The starting design was a 126-residue nanobody whose three binding loops lay against a largely aromatic surface of its target, a DUF6932 family protein from Alphaproteobacteria. Every structure here, and every gain, loss or tie in binding, is a computational estimate rather than a measurement.

Target sequence: MAIPQFNQHGLLPEGVHDCTFLEAQAFLCSNEHRSAIWARLQRFLDWAAAFPRPAAFLIDGSYVTDKPLPNDVDVIVDVTSCSTEQQKQWFAVWAEQHEFAKLTFSVDFYPFAIGLGSDFSAFFQYVRIEEALRRGIAPTVRKGILKVAR

Starting nanobody: DVQLVESGGGLVQAGGSLRVSCAASGRTFMIFAMGWFRQAPGKEREFVAAITWSRGRTYYADSVKGRFTISRDSAKNTVYLQMNSLKPEDTAVYYCAANTIGGHIDVGLPEEYNYWGQGTQVTVSS

The predicted pose of the binder on its target:
Amino acid sequence: MAIPQFNQHGLLPEGVHDCTFLEAQAFLCSNEHRSAIWARLQRFLDWAAAFPRPAAFLIDGSYVTDKPLPNDVDVIVDVTSCSTEQQKQWFAVWAEQHEFAKLTFSVDFYPFAIGLGSDFSAFFQYVRIEEALRRGIAPTVRKGILKVAR
Amino acid sequence: DVQLVESGGGLVQAGGSLRVSCAASGRTFMIFAMGWFRQAPGKEREFVAAITWSRGRTYYADSVKGRFTISRDSAKNTVYLQMNSLKPEDTAVYYCAANTIGGHIDVGLPEEYNYWGQGTQVTVSS
Repeated sequence: MAIPQFNQHGLLPEGVHDCTFLEAQAFLCSNEHRSAIWARLQRFLDWAAAFPRPAAFLIDGSYVTDKPLPNDVDVIVDVTSCSTEQQKQWFAVWAEQHEFAKLTFSVDFYPFAIGLGSDFSAFFQYVRIEEALRRGIAPTVRKGILKVAR
Repeated sequence: DVQLVESGGGLVQAGGSLRVSCAASGRTFMIFAMGWFRQAPGKEREFVAAITWSRGRTYYADSVKGRFTISRDSAKNTVYLQMNSLKPEDTAVYYCAANTIGGHIDVGLPEEYNYWGQGTQVTVSS
């Protein structure tokens, strides 16, 4: 499924947009700066392979907007299909190594284990008030996020 | 899911101290941050204090800085609010809240929290 273009506000249209790794790379790597962030994200994914395999990685935050110079990538690690012990392992990795990943890969990752069915993605689709004000939109406007197939 | 239960509220004289507790149960490993909010009659719910799970960083409303201390006991999945030098203005129902969503959390905003306790009454008499 192709990733939709950014809307008039420079955001992905609301929803969780499934894509392949190659589709996400092509869409997100619009300049040299963003390509460098993508390369660091790839190293994060290689590092994360040491831990239980999640159902998906979701990409959120300013990296999935039209911002030309984002500083990092927000990554949601979907562990809802993992066993309870694997979920605990991922949350322990987060507690111990979240700062390491941020410093090393420019990735802010967060495991997500809430079994809320269709509602879980809504929590990641809100636009922060500062961002809404900067873009001239209501804070109730929602944005899309990317779900990258592995 | 996560359930939160507050305890330790009560009546205390001005200048006194009180410790309230919030016990978390269920899938508590999903917690990224916990906070305390309070609501006095006729007022909006206001932020009191919060603690993050990864580094134990603490945050306080200006009105309670230096008087209140938030802490946690990870072995018991419990967060405490030690309230010293209490004033009548501290009288409120105190609510425990948890964020299990993650991301960049503004700990002072109630909207950032997806689990809430039922509250415990704290009354400070003059």

Residues are numbered sequentially along each chain, not by an antibody scheme. In CDR1, Phe29, Met30 and Phe32 gathered around the target's Phe91. In CDR2, Trp53 and Ser54 rested on the target's Trp94, and Arg55 formed a salt bridge with its Glu99. In CDR3, Ile101 leaned on the target's Phe123 and Phe124, while Gly103 and His104 supplied hydrogen bonds. Each mutant was built from and compared with the best design so far, called the parent.

The first mutant put lysine in place of the binder's Arg55 and leucine in place of Ile101, and was predicted to bind far less tightly than the parent. No reliable complex emerged. Although both swaps were conservative, they altered the Glu99 salt bridge partner and the contact with the target's Phe123 and Phe124 at once, so neither could be singled out.

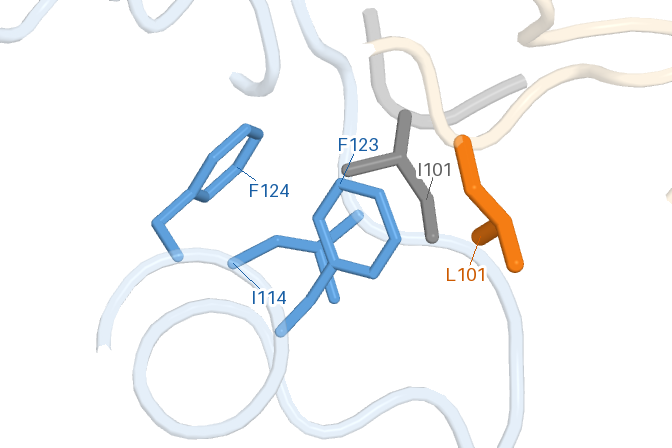
Leucine in place of Ile101 near the target's Ile114, Phe123 and Phe124, with the old side chain gray, the new one orange and target residues blue. Here and below, any dashes link polar atoms that lie close in one sampled model; a bond that most other predictions lack is treated as absent in the text.

With lysine in place of Arg27 in CDR1 and phenylalanine in place of His104 in CDR3, binding was expected to fall sharply. The mutant had no dependable placement. Arg27 had only grazed the target, but His104 had hydrogen-bonded to its Asp74 and Asp108. Phenylalanine cannot do that, which may have contributed.

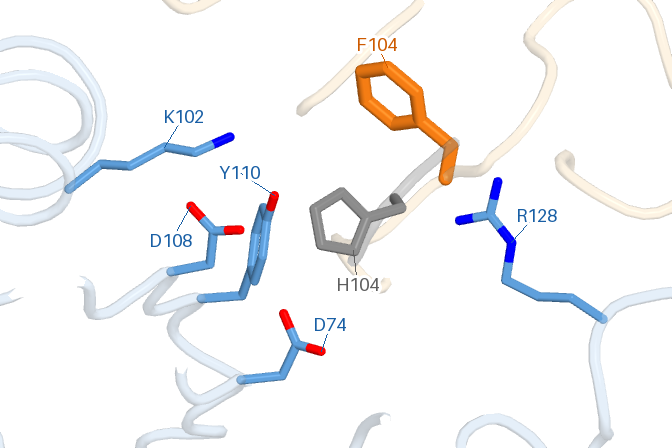
Phenylalanine in place of His104, overlaid on the parent's pose near the target's Asp74 and Asp108.

When the binder took on valine in place of Ile31 and histidine in place of Arg55, its predicted engagement was badly impaired. Again the pose was uncertain. Ile31 had just brushed the target's Trp94, while Arg55 had paired with Glu99. Histidine is shorter and mostly uncharged, though the valine could also have mattered.

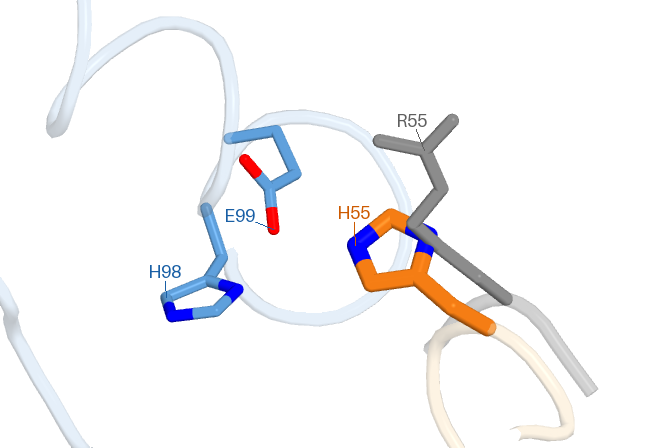
Histidine in place of Arg55 beside the target's His98 and Glu99.

Computationally, the mutant with proline in place of Ile101 bound less well than the parent. It found no convincing position on the target. Proline restricts the backbone and has less reach, so it may have been unable to meet the target's Phe123 and Phe124 as isoleucine had.

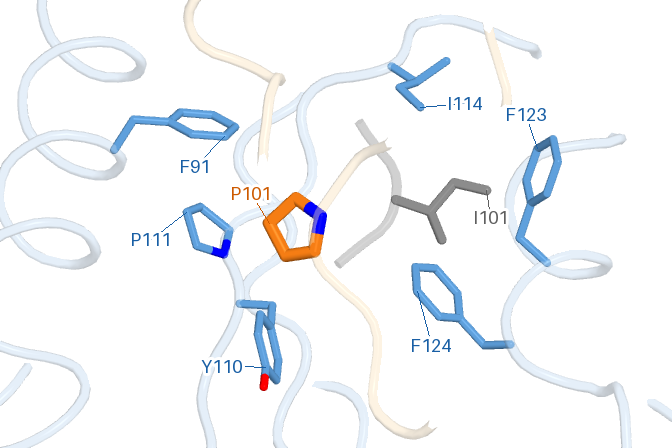
Proline in place of Ile101, overlaid on the parent's pose near the target's Phe123 and Phe124.

Swapping in arginine for His104 and glutamine for Glu112, both in CDR3, gave a stronger predicted binder. Position 104 traded its hydrogen bonds for a salt bridge with the target's Asp72 and packing on Arg128. Gln112 settled against the target's Tyr126, where glutamate had made no lasting contact. The binder's Asp106 also engaged Tyr126 and Arg27 hydrogen-bonded to the target's Gln87, while Gly103 lost its backbone bond to Tyr110. A long, positive side chain plausibly suited the nearby aspartates, but the credit belonged to the pair, and both were carried forward.

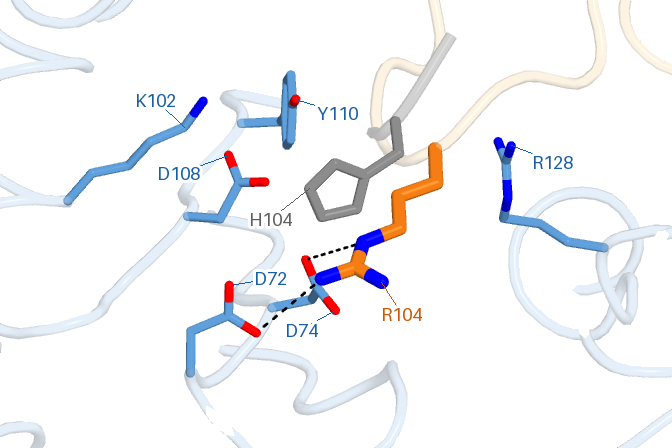
Arginine in place of His104 among the target's Asp72, Asp74, Asp108 and Arg128.

Arginine in place of Ile101 was predicted to impair binding severely. Isoleucine now sat against the target's Phe112, Phe123 and Phe124, and the mutant yielded no trustworthy pose. Burying a long, charged side chain among three oily rings was probably too costly.

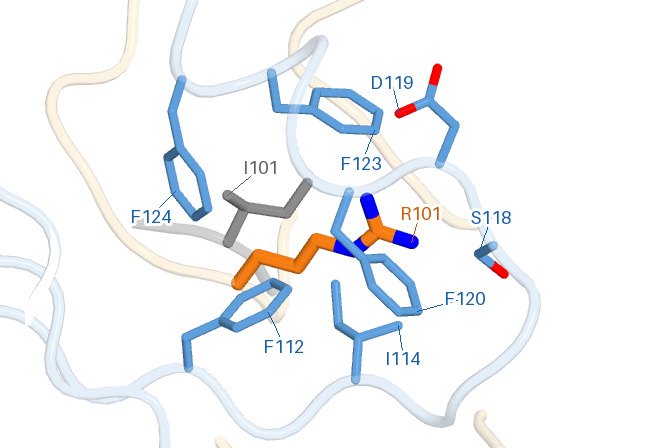
Arginine in place of Ile101, overlaid on the parent's pose near the target's Phe112, Phe123 and Phe124.

The mutant with asparagine in place of Asp106 and histidine in place of Tyr113 was expected to bind less tightly. Asp106 had formed a salt bridge with the target's Arg128 and hydrogen bonds with Tyr126 and the Ile129 backbone; neutral asparagine kept none of these. His113 gave up a faint touch on the target's Phe123, and the binder's Leu109 left Ile129. The missing charge seemed the likelier cause, though it was not tested alone.

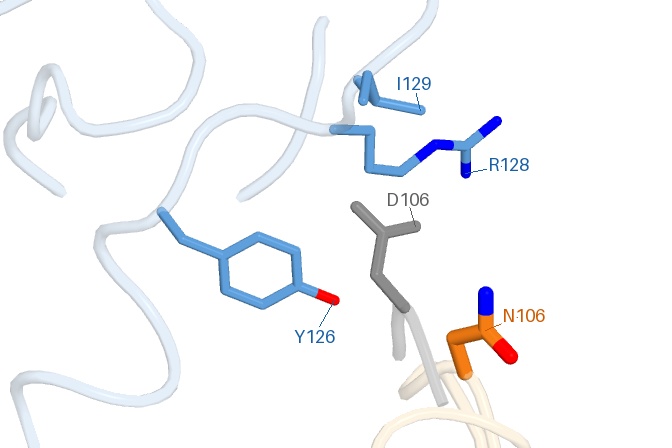
Asparagine in place of Asp106 beside the target's Tyr126, Arg128 and Ile129.

With tyrosine in place of the binder's Glu111, predicted binding stayed about level. Glutamate had skimmed the target's Phe123, whereas the new ring lay against Tyr126. The added aromatic contact brought no evident benefit, and the parent stood.

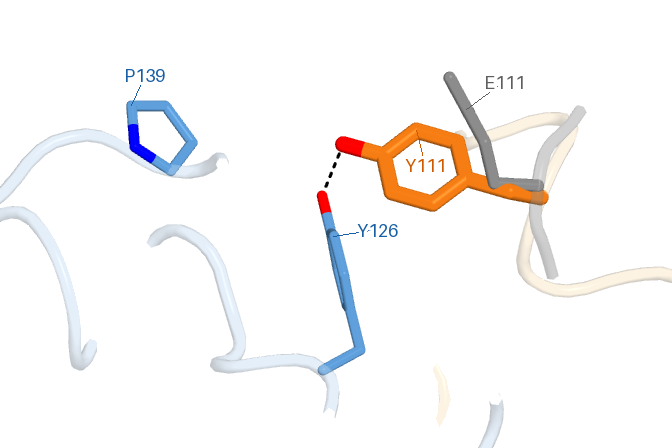
Tyrosine in place of Glu111 near the target's Tyr126 and Pro139.

When the binder took on leucine in place of Phe29, its modelled engagement was greatly weakened. The ring had spread across the target's Thr84, Gln87, Lys88 and Phe91 on one helix, while leucine scarcely reached the last two. Being hydrophobic was apparently not enough here.

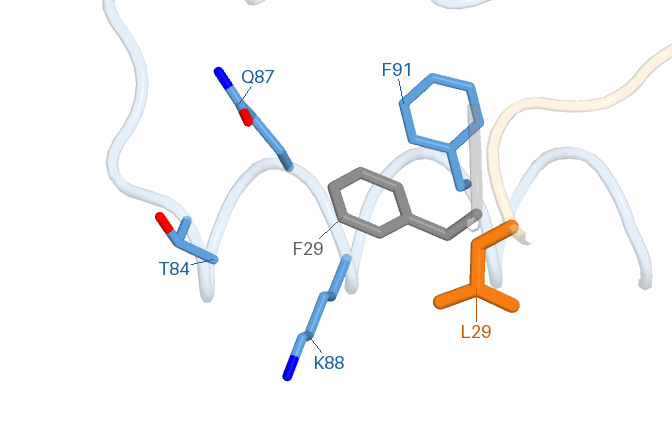
Leucine in place of Phe29 against the target's Thr84, Gln87, Lys88 and Phe91.

Computationally, the mutant with glutamate in place of Gly102 bound comparably to the parent. Glycine had lightly touched the target's Tyr110; glutamate packed on Phe124 but approached the like-charged Asp60. Meanwhile the binder's Arg104 exchanged its Asp72 salt bridge for contact with Tyr110. Gains and losses may have cancelled, and the swap was not kept.

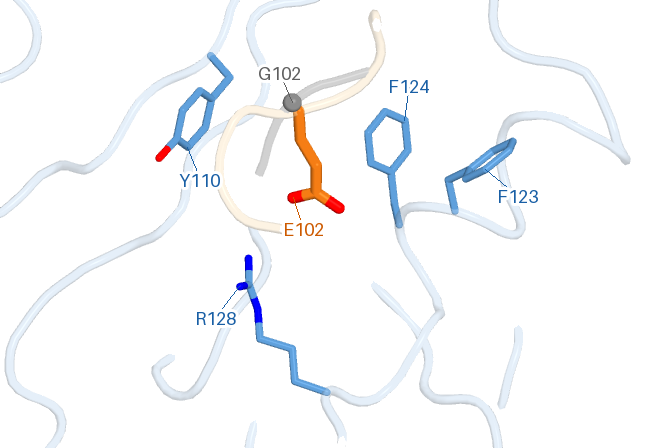
Glutamate in place of Gly102 near the target's Tyr110, Phe124 and Arg128.

Swapping in proline for Ile101 again, now on the Arg104 and Gln112 parent, left a much weaker predicted binder. Packing against the target's three phenylalanines gave way to an unresolved pose, suggesting that the changes elsewhere in CDR3 could not make up for proline.

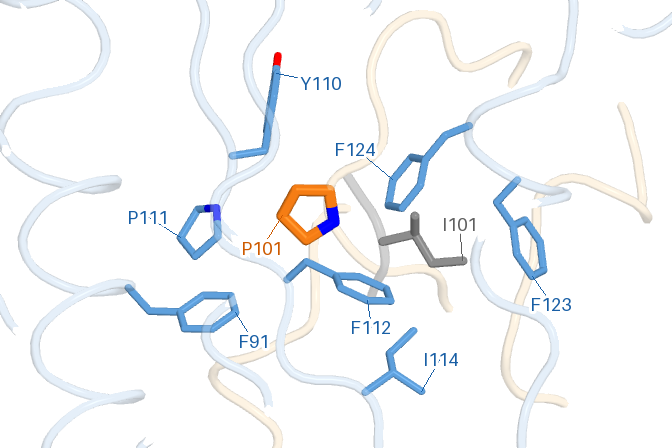
Proline in place of Ile101, overlaid on the parent's pose beside the target's Phe112, Phe123 and Phe124.

Methionine in place of Phe29 probably made little difference to binding, by the prediction, and was not adopted. Of the ring's four partners it retained only the target's Phe91, and the binder's Met30 lost contact with Ala113. Flexible methionine may have reached Phe91 where branched leucine could not, though the contacts did not fully explain the tie.

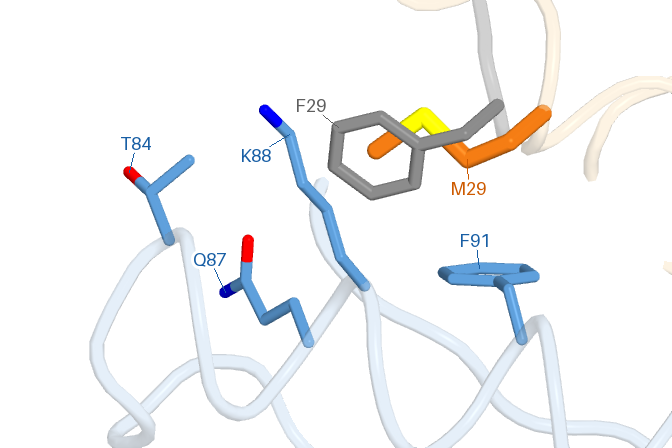
Methionine in place of Phe29 against the target's Thr84, Gln87, Lys88 and Phe91.

The mutant with asparagine in place of Arg27 and tyrosine in place of Arg104 was predicted to bind less tightly. Neither newcomer held on to the target. Position 27 lost hydrogen bonds to Gln87 and the Ala113 backbone, position 104 lost Asp72 and Arg128, and the binder's Asp106 let go of Tyr126 and Ile129. An aromatic ring at 104 had now appeared in two weaker mutants, each time with a second swap.

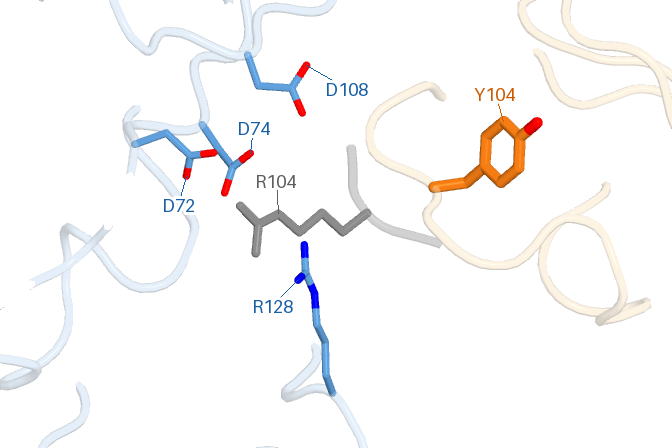
Tyrosine in place of Arg104 near the target's Asp72, Asp74, Asp108 and Arg128.

With asparagine in place of Arg55 and isoleucine in place of Gly103, binding was expected to drop steeply. No credible complex formed. Asparagine could not supply a salt bridge to the target's Glu99, and isoleucine may have crowded the target's Tyr110 or denied the loop a bend that glycine allowed.

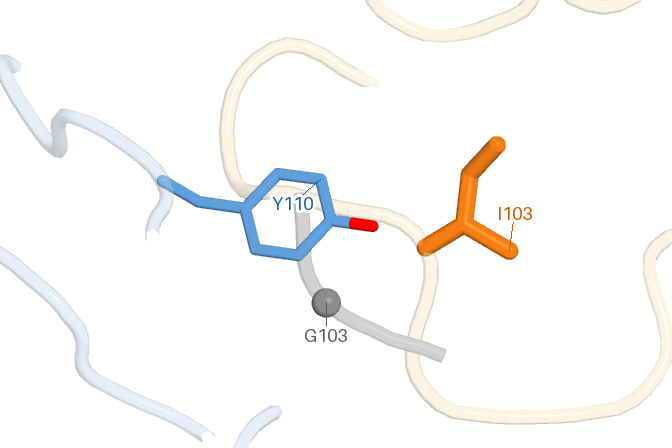
Isoleucine in place of Gly103, overlaid on the parent's pose beside the target's Tyr110.

When the binder took on valine in place of both Thr100 and Ile101, its predicted engagement was enhanced. Val100 packed on the target's Ile114, which threonine had hardly touched, and Val101 kept all three phenylalanine contacts. Exchanging a hydroxyl for a methyl plausibly suited this oily patch, while valine preserved isoleucine's branching next to the backbone. The two swaps entered the new parent together.

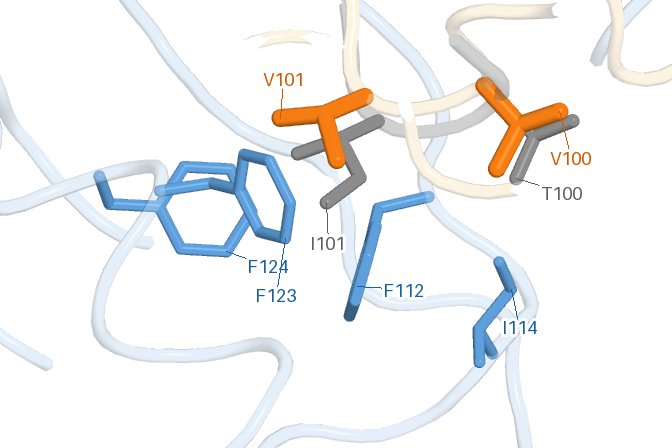
Valines in place of Thr100 and Ile101 beside the target's Phe112, Ile114, Phe123 and Phe124.

Computationally, the mutant with lysine in place of Arg55 and leucine in place of Ile105 bound about as well as the parent, which was retained. Lysine only grazed the target's Glu99. Position 105 still just brushed the target's Arg128, on which the binder's Asp106 now packed. The Glu99 salt bridge thus looked dispensable here, hinting that Leu101 had been the first mutant's problem, although the parents differed.

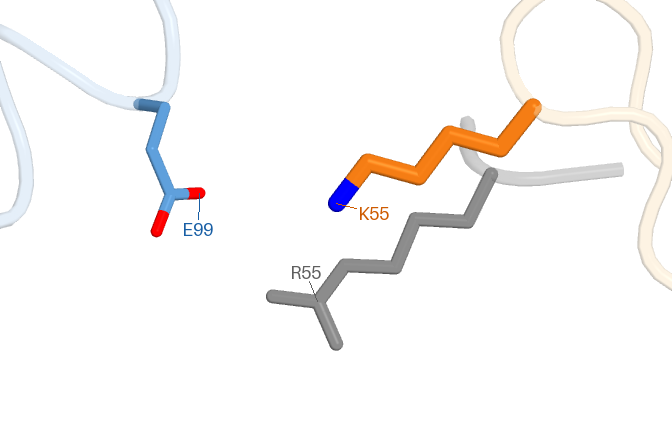
Lysine in place of Arg55 beside the target's Glu99.

Swapping in tryptophan for Arg27 and glutamine for Asn114 left a roughly equal predicted binder, and neither was kept. Tryptophan exchanged arginine's hydrogen bonds for glancing contact with the target's Thr84 and Gln87. Gln114 held the target's Phe123 but lost Phe120, and the binder's Asp106 again gained packing on Arg128. The lost contacts seemed to matter little.

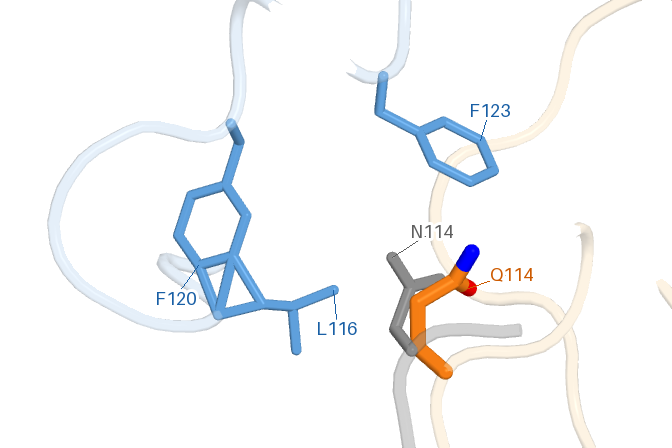
Glutamine in place of Asn114 near the target's Leu116, Phe120 and Phe123.

Proline in place of Ser54 was predicted to improve binding, and was kept. Serine had rested on the target's Trp94 alone; proline covered Trp94 and Ala95, and the neighboring Trp53 regained its packing on Trp94. The binder's Asp106 lost contact with Ile129. Proline's nonpolar ring probably suited this helix face and may have steadied CDR2.

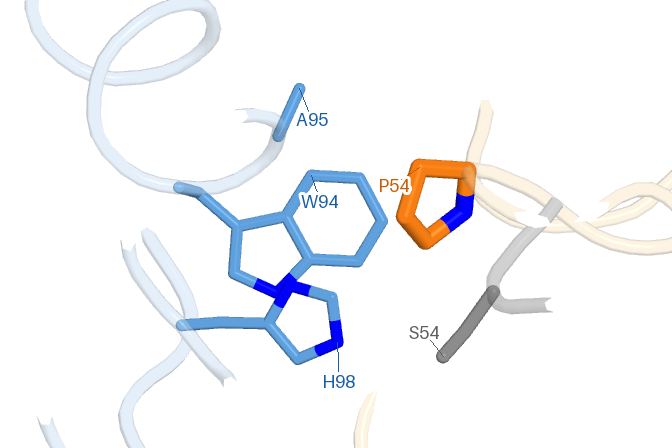
Proline in place of Ser54 beside the target's Trp94, Ala95 and His98.

That mutant was the best overall. It carried Pro54, Val100, Val101, Arg104 and Gln112, had a confidently modelled interface, and was predicted to bind far better than the start.

Final nanobody: DVQLVESGGGLVQAGGSLRVSCAASGRTFMIFAMGWFRQAPGKEREFVAAITWPRGRTYYADSVKGRFTISRDSAKNTVYLQMNSLKPEDTAVYYCAANVVGGRIDVGLPEQYNYWGQGTQVTVSS

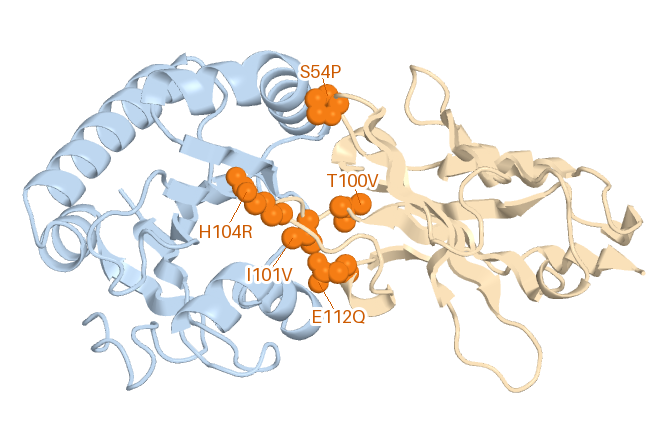
The final complex, with the target pale blue, the binder pale orange and side chains that differ from the start as orange spheres.

The predictions favor a binder that covers two aromatic patches on this target. Around the target's Phe91 and Trp94, that means Phe29, Met30, Phe32, Trp53 and a compact, nonpolar Pro54. Methionine can stand in at 29, but leucine is best avoided. Against the target's Phe123 and Phe124, position 101 favors valine or isoleucine, with valine at 100 alongside; proline, arginine and possibly leucine are disfavored at 101.

The polar preferences are less certain, since they came from paired swaps. The predictions lean toward arginine or lysine at 55, facing the target's Glu99, and toward keeping Gly103 and Asp106. At 104 they favor arginine over an aromatic ring, although the Asp72 salt bridge cannot be the whole reason: the final model lacked it and placed Arg104 near the target's like-charged Lys102 and Arg128. Extra contacts from 102 or 111 brought no predicted gain, while a close nonpolar fit on the two patches remained the most consistent preference.